Near the C-terminal end of this target, in a loop just before the closing pair of glycines, sits a phenylalanine, a broad greasy surface that an antibody can grip. The target is a bacterial MoaD/ThiS family protein, a small sulfur carrier whose C-terminal Gly-Gly is the working end. The binder is an antibody Fv, with a heavy chain (HC) and a light chain (LC), each numbered sequentially from its first residue.

Target sequence: MNIDVKLIGLFQTGRFKQEDRDYPFGTKVQDVFDDLCLPQQHFGAVLIEGVHAASDTVLVEGDRLVLLPFVDGG
Starting binder, HC then LC: VH: QVQLQQPGTDLVKPGASVKLSCKASGYISDDVWFHWVKQRPGQGLEWIGNILLDIAFSNQNEKFKNKATLTVDKSSSTAYMHLSSLTSEDSAVYYCAIKGIDINYWGQGTTLTVSS VL: DIVMTQSQKFMSTSVGDRVSVTCKASQNVNDYVAWYQQKPGQSPKALIYSASTRYSGVPDRFTGSGSGTDFTLTISDVQSEDLTEYFCEQSINMTSTFGGGTKLEIK

Predicted complex (target, then binder):
């Protein structure tokens, strides 16, 4: 299953800005977060096809996933 | 280093709309959020909303849902706030701020006057 | 909605003193609290983020503490320029709420 993954801000450090990634069918957003070793404490929001999604959402072929860190500082 | 440029004043009639601007001078990364804050004379700070420069993803105070619309122009590092159906209650100073990791810079504010 | 309450609207202090400004959240906000200073006729200046971390360039006399619902900004060795207004802000759900403000005045 191919997923387009875009990382915002601090999530890019040591990783990438945007790339296509292969995941097994049944992969959830949280599984991608964990696979990328993203800091859970900075979890902000998830967009799938430009729409808010929960971390337990099951991904489907061709989904465009955006992972946003929490904006800390105010 | 980075400065936020806001027009100093704007005078509008009741029932009109206005588009306020906030331009970042100097380099900023696209992972910053522009925030908008209202302050009426002698009163505290009221958060309106934010918008992420990179993808224009926004969050907004429900109170301003039908009053304010936030946009950004990534190429010019400029945020905009459109205020509609203006009344005297909209007369205030409107600040923009950019917030990111260890970054929290404020503009000098735009004083909006809605003449009765 | 999350309400941030600064119970003291005014506080009296003197140059050289130690003063604490408090802020209480209506529900848990973890450490997602910032503190701001605002002088008359000026825009706010950010002091503290993540409840206890100073922004770059903020003097060491400003200290933030707390987590959950109870937060404190402490100013040690108060300077004359510190006699102005302070606001807390929470941002736990990617939205924000400010406290009502606390004005520090000369005793």
């Amino acid at each position: 299953m191919n997923i387009d993954v875009k990382l915002i801000g601090l999530f890019q450090t040591g990783r990438f800005k945007q790339e296509d990634r292969d995941y097994p069918f049944g992969t959830k957003v949280q599984d991608v977060f964990d696979d990328l070793c993203l800091p859970q404490q900075h979890f902000g929001a998830v967009l799938i096809e430009g729409v808010h999604a929960a971390s337990d959402t099951v991904l489907v072929e061709g989904d465009r996933l955006v992972l946003l860190p929490f904006v800390d500082g105010g | 280093q980075v400065q936020l440029q806001q027009p100093g004043t704007d005078l509008v009639k009741p029932g009109a709309s206005v588009k306020l601007s906030c331009k970042a001078s100097g380099y900023i990364s696209d992972d910053v959020w522009f925030h908008w804050v209202k302050q009426r004379p002698g009163q505290g700070l009221e958060w309106i909303g934010n918008i992420l420069l990179d993808i224009a993803f926004s969050n907004q105070n429900e109170k301003f849902k039908n009053k304010a619309t936030l946009t950004v122009d990534k190429s010019s590092s400029t945020a905009y706030m459109h205020l509609s159906s203006l009344t005297s209650e909209d007369s205030a100073v409107y600040y923009c701020a950019i917030k990111g990791i260890d970054i929290n810079y404020w503009g000098q504010g735009t004083t909006l006057t809605v003449s009765s | 909605d999350i309400v941030m309450t600064q119970s003291q609207k005014f506080m009296s202090t003197s140059v050289g003193d130690r003063v604490s400004v408090t802020c209480k959240a209506s529900q848990n906000v973890n450490d997602y609290v910032a503190w701001y200073q605002q002088k008359p006729g000026q825009s706010p200046k950010a002091l503290i983020y993540s409840a206890s971390t100073r922004y770059s360039g903020v003097p060491d006399r400003f200290t933030g503490s707390g987590s959950g619902t109870d937060f404190t900004l402490t100013i040690s060795d108060v300077q004359s320029e510190d006699l102005t207004e302070y606001f807390c802000e929470q941002s736990i759900n990617m939205t924000s709420t400010f406290g009502g403000g606390t004005k520090l005045e000369i005793k």

That phenylalanine is F70. In the starting model, LC Y32 and LC M94 both lie against it, and M94 also reaches G44. The HC covers the neighboring surface: W33, I55 and F57 rest on L68, L52 meets I8, and I101 meets L10. Around this greasy center sit charges. HC D30 forms a salt bridge with the target's K17, and HC D54 forms one with K6. HC K74 lies near K17, positive beside positive. No laboratory measurement stands behind any of this: the structures and the effects on binding are all computed, and whether any design really binds is unknown.

Each round tries one mutation on the baseline, the best design so far. A mutation joins the baseline only if it is predicted to improve binding.

The first round takes the HC from D to I at position 31, in CDR-H1. Predicted binding to the target drops. In the baseline, D31 sits against the target's G9; with I31 the model no longer places the side chain with confidence. Perhaps a greasy side chain suits this spot less well than a charged one. The baseline stays as it was.

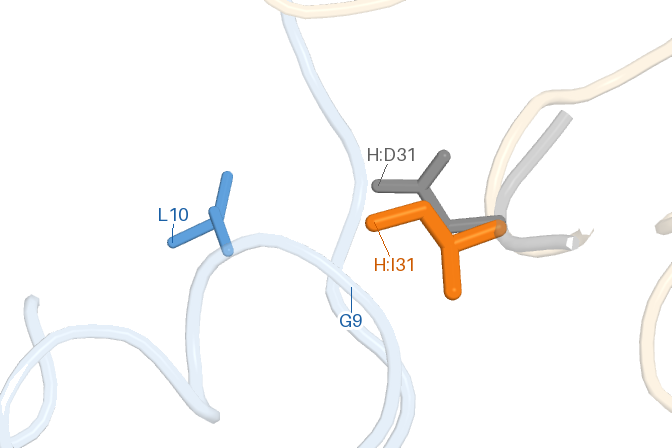
HC D to I at position 31, with the old side chain in gray, the new one in orange and target residues G9 and L10 in blue. In every panel, a dashed line is a polar contact in that particular model; a bond that most other predictions lack is treated as absent in the text.

Next, in CDR-L3, comes I to F at position 92 of the LC. The model suggests that this leaves affinity for the target where it was. I92 only grazes F70, and so does F92, so the larger ring appears to find no new surface to cover. HC F57 loses its contact with A45, at no predicted cost. The mutation is not kept.

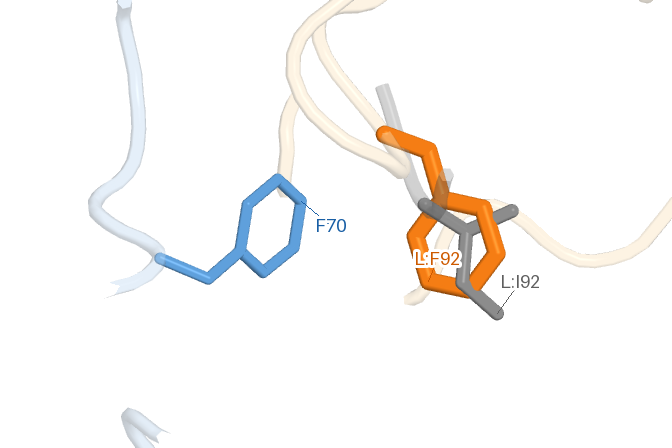
LC I to F at position 92, beside target residue F70.

A change is made to the LC framework: Y to S at position 49. The predicted outcome for binding is no change. Both side chains touch D72 only lightly, which may be why losing a whole aromatic ring matters so little. F57 again lets go of A45, again without apparent harm. The baseline is unchanged.

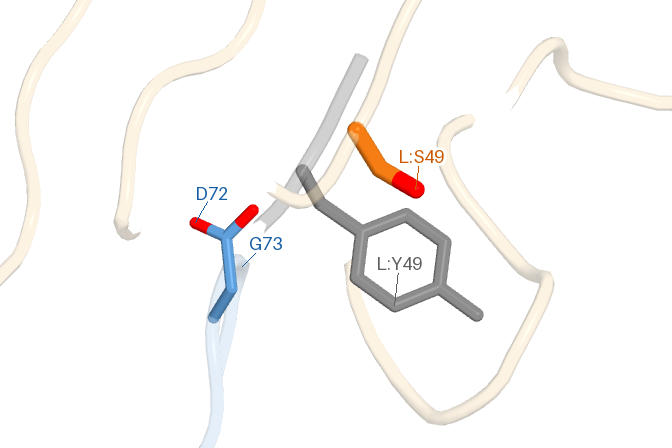
LC Y to S at position 49, near target residues D72 and G73.

The following round turns to CDR-H3, with I to E at position 101 of the HC. Predicted binding stays level. I101 rests on L10, while E101 has no steady contact with the target. The model also brings LC D31 close to D72, negative beside negative, and F57 loses A45 once more. The greasy contact with L10 seems to contribute little here. I101 stays.

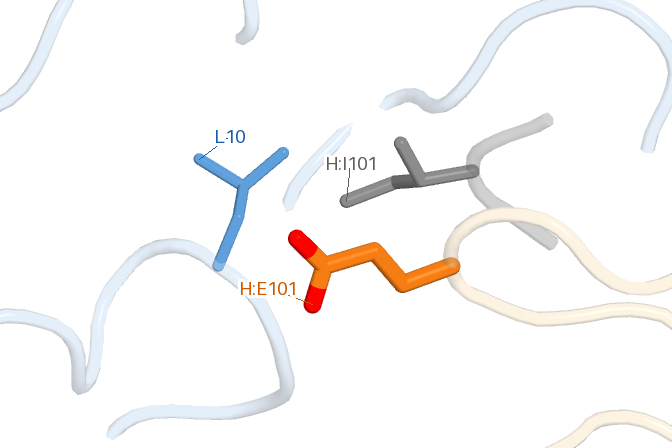
HC I to E at position 101, beside target residue L10.

Back in CDR-L3, the LC mutation is M to F at position 94. The model suggests that it leaves affinity for the target higher than before. M94 covers G44 and F70; F94 covers those and also A45, L68 and P69. The likely reason is that a large aromatic ring fills more of this greasy patch. LC N93 now touches F70 too, which outweighs, in the prediction, the loss of a hydrogen bond from the LC Y32 side chain to the backbone of Q41. F94 joins the baseline.

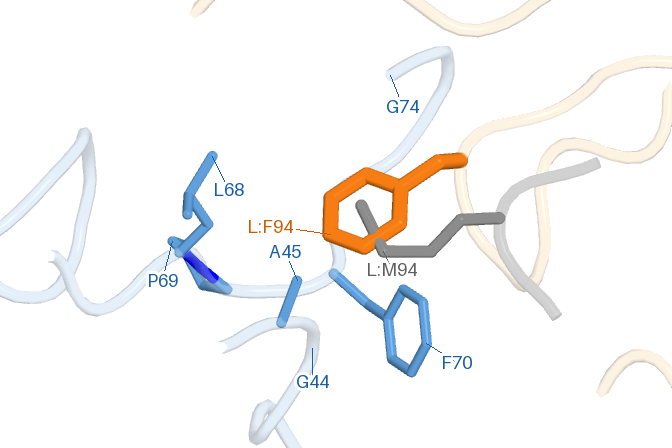
LC M to F at position 94, among target residues G44, A45, L68, P69, F70 and G74.

A change is made to the new baseline in CDR-H3: G to L at position 100 of the HC. The predicted outcome for binding is no change. Neither G100 nor L100 has a steady contact with the target, so the added greasy bulk gains nothing visible. LC Y32 loses its hold on F70 in this model, yet the prediction barely moves. G100 remains.

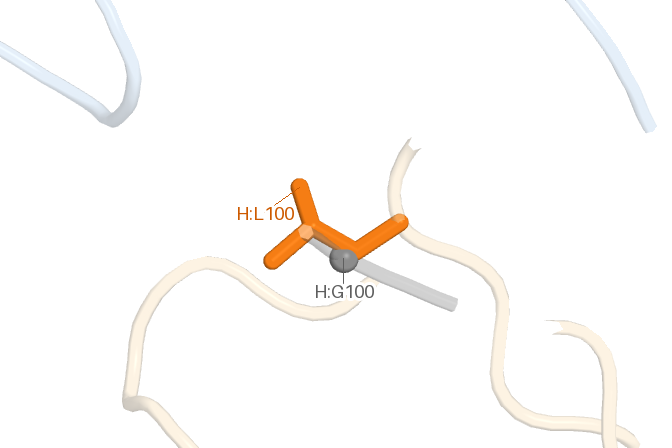
HC G to L at position 100, with no target residue close enough to be drawn.

In CDR-H1, the next mutation is W to Y at position 33 of the HC. Predicted binding rises. This is not obvious from the contacts: W33 lies against G74 and its side chain hydrogen-bonds to that residue's backbone, whereas Y33 only brushes L68. HC D54 does gain a salt bridge with K17, but the contacts do not fully explain the gain. Y33 joins F94 in the baseline.

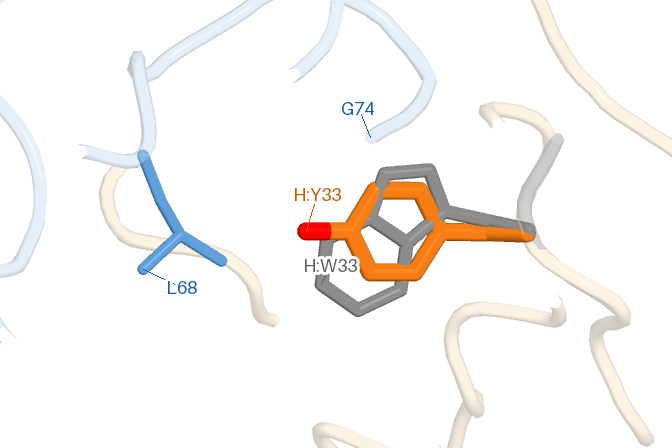
HC W to Y at position 33, with target residues L68 and G74.

LC position 49 returns, this time Y to F. The model suggests that affinity for the target is left where it was. The mutation removes only a hydroxyl, and with it the slight touch on D72. The salt bridge between HC D54 and K17 also disappears, without a predicted penalty. Together with the earlier serine, this suggests a tolerant position at the edge of the site. Y49 stays.

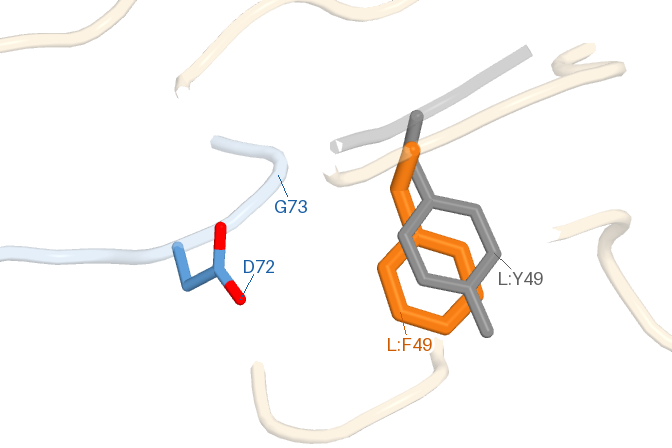
LC Y to F at position 49, near target residues D72 and G73.

A change is made to the HC at position 33 again: Y to L. The predicted outcome for binding is a large decline. L33 has no steady contact with the target, the D54 salt bridge with K17 goes, and the LC S91 side chain loses its hydrogen bond to the backbone of G73. HC I101 regains L10, which does not compensate. Both W and Y are aromatic and L is not, so a ring may be what this position needs. Y33 is retained.

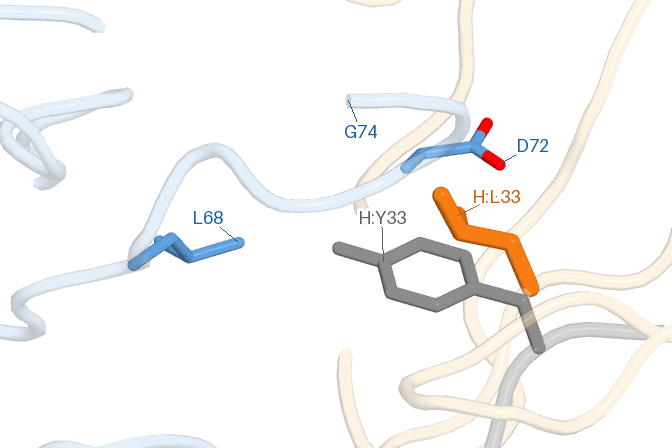
HC Y to L at position 33, with target residues L68, D72 and G74.

In CDR-L1, the LC goes from Y to K at position 32. Predicted binding drops. Y32 lies on F70, ring beside ring; K32 makes only a faint contact with D72. The opposite charges of lysine and aspartate evidently do not make up for the lost aromatic surface, at least in the model. Two HC contacts also go: D54 with K17, and I55 with K6. The baseline keeps Y32.

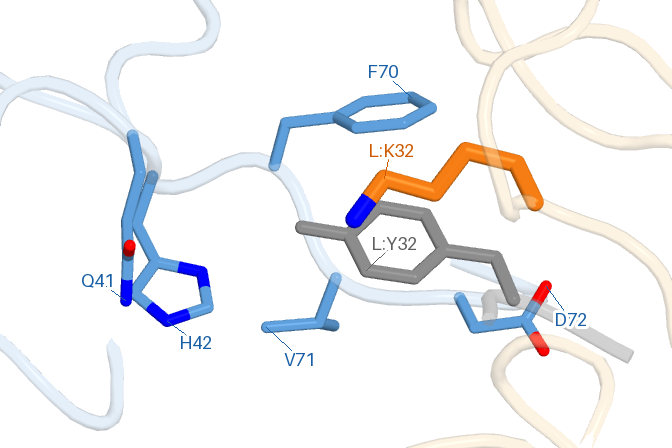
LC Y to K at position 32, among target residues Q41, H42, F70, V71 and D72.

LC position 94 is now taken from F back to M. The model suggests that this leaves affinity for the target far lower than before. M94 keeps G44 and F70 but gives up A45, L68 and P69, the same three contacts that came with the ring. That fits the idea that broad aromatic coverage matters here, although HC D54 and I55 also lose their contacts with K17 and K6. F94 stays.

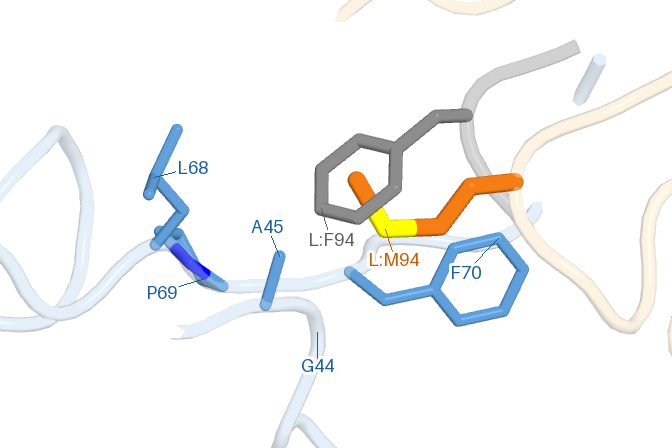
LC F to M at position 94, among target residues G44, A45, L68, P69 and F70.

A change is made to CDR-L1: D to G at position 31 of the LC. The predicted outcome for binding is no change. D31 lightly touches D72, a residue of the same charge, and G31 touches nothing steadily. Removing a possible repulsion might have been expected to help, but the contact is probably too slight to count. D31 remains.

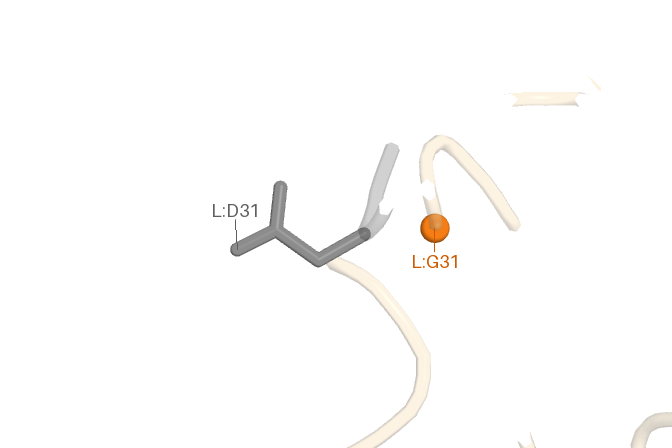
LC D to G at position 31, with no target residue close enough to be drawn.

CDR-L2 is tried next, with S to F at position 50 of the LC. Predicted binding drops. The backbone at S50 hydrogen-bonds to D72; F50 loses that bond and only skims G74. A bulky, greasy side chain probably sits poorly beside a charged aspartate. Y32 recovers its hydrogen bond to the backbone of Q41, but this does not rescue the prediction. S50 stays.

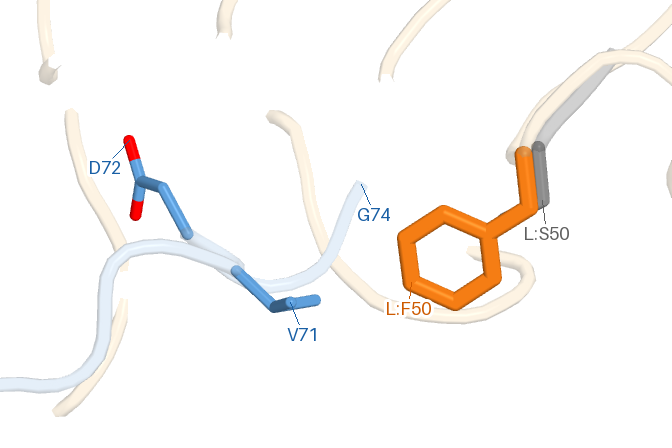
LC S to F at position 50, with target residues V71, D72 and G74.

G to L at position 100 of the HC comes back, now on a baseline carrying both F94 and Y33. The model suggests that it leaves affinity for the target higher than before. L100 itself only just reaches V71 and D72. More changes around it: the HC D31 side chain hydrogen-bonds to the backbone of G9, HC I101 pairs backbone to backbone with D72, and LC Y32 lies on V71. The same mutation did nothing before Y33 was present, so its value appears to depend on context. L100 joins the baseline.

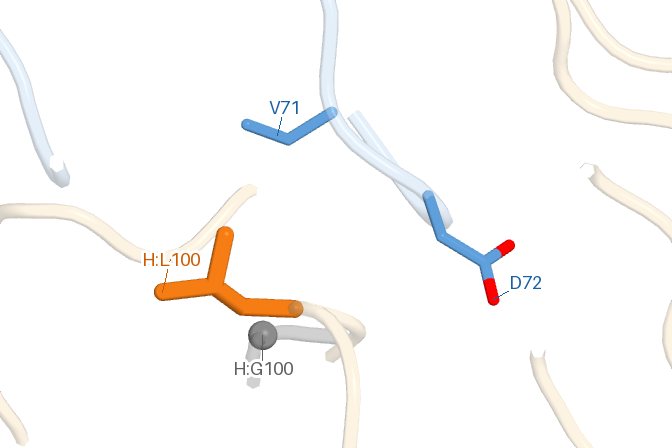
HC G to L at position 100, with target residues V71 and D72.

A change is made to CDR-H2: L to T at position 52 of the HC. The predicted outcome for binding is a large decline. L52 rests on I8, and T52 has no steady contact, probably because it is smaller and more polar. HC D31 also moves off G9. K74 is no longer crowded by K6 and K17, yet that relief does not offset the loss. L52 is kept.

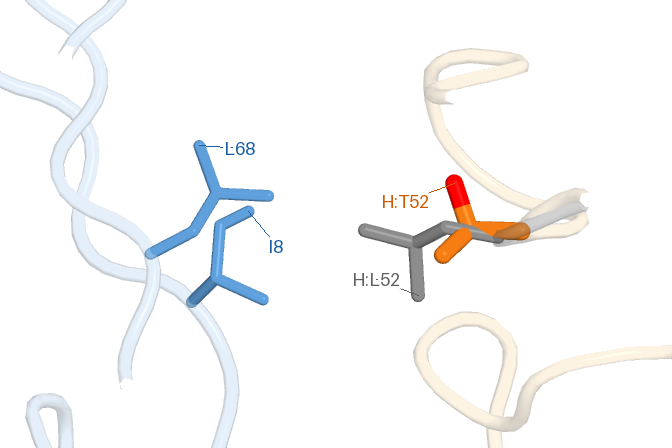
HC L to T at position 52, with target residues I8 and L68.

The round after that replaces N with M at position 93 of the LC, in CDR-L3. Predicted binding stays level. Both side chains lie against F70, and F94 additionally touches L68. The greasier residue brings no clear advantage, so N93 stays.

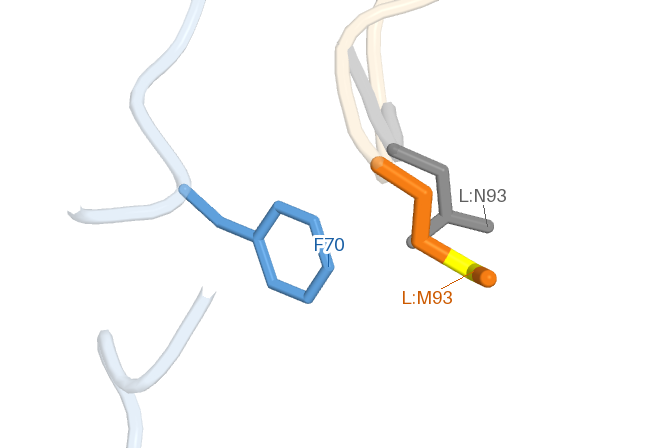
LC N to M at position 93, beside target residue F70.

The best design therefore carries three mutations, LC M94F, HC W33Y and HC G100L, and is predicted to bind far better than the start.

Best binder, HC then LC: VH: QVQLQQPGTDLVKPGASVKLSCKASGYISDDVYFHWVKQRPGQGLEWIGNILLDIAFSNQNEKFKNKATLTVDKSSSTAYMHLSSLTSEDSAVYYCAIKLIDINYWGQGTTLTVSS VL: DIVMTQSQKFMSTSVGDRVSVTCKASQNVNDYVAWYQQKPGQSPKALIYSASTRYSGVPDRFTGSGSGTDFTLTISDVQSEDLTEYFCEQSINFTSTFGGGTKLEIK

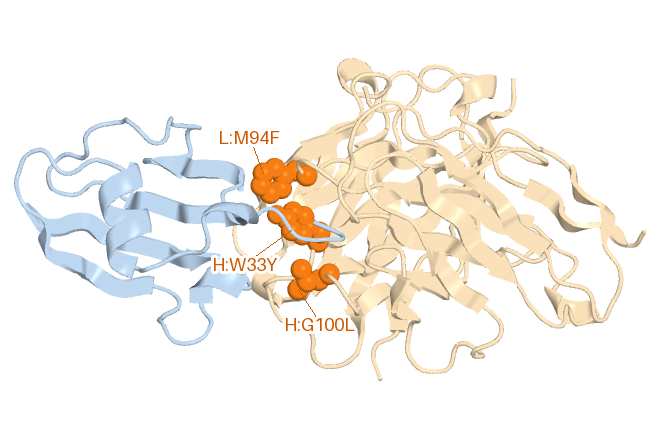
The whole complex, with the target in pale blue, the binder in pale orange and the side chains that differ from the start as orange spheres.

What the predictions favor is a greasy, aromatic center with acids around it. At LC 94, a large ring spanning G44 to F70 is preferred; methionine does worse on both occasions it is compared. LC 32 favors tyrosine against F70 over lysine. HC 33 favors an aromatic, tyrosine above tryptophan, and leucine is strongly disfavored. HC 52 wants a greasy side chain for I8, not threonine.

Near the lysines K6 and K17, the acids at HC D30 and D54 suit the charge, though neither was mutated, and the D54 bridge to K17 comes and goes without a consistent effect. More positive charge here looks unwise, since K74 already sits close to both. At HC 31, aspartate is favored over isoleucine. Beside D72, a small LC S50 is preferred to a bulky phenylalanine.

Other positions are forgiving: LC 31, 49, 92 and 93 accept what was tried, as did HC 101 in the early baseline. HC L100 helps only in the later background, a reminder that a mutation with no effect once may deserve another try after its surroundings change.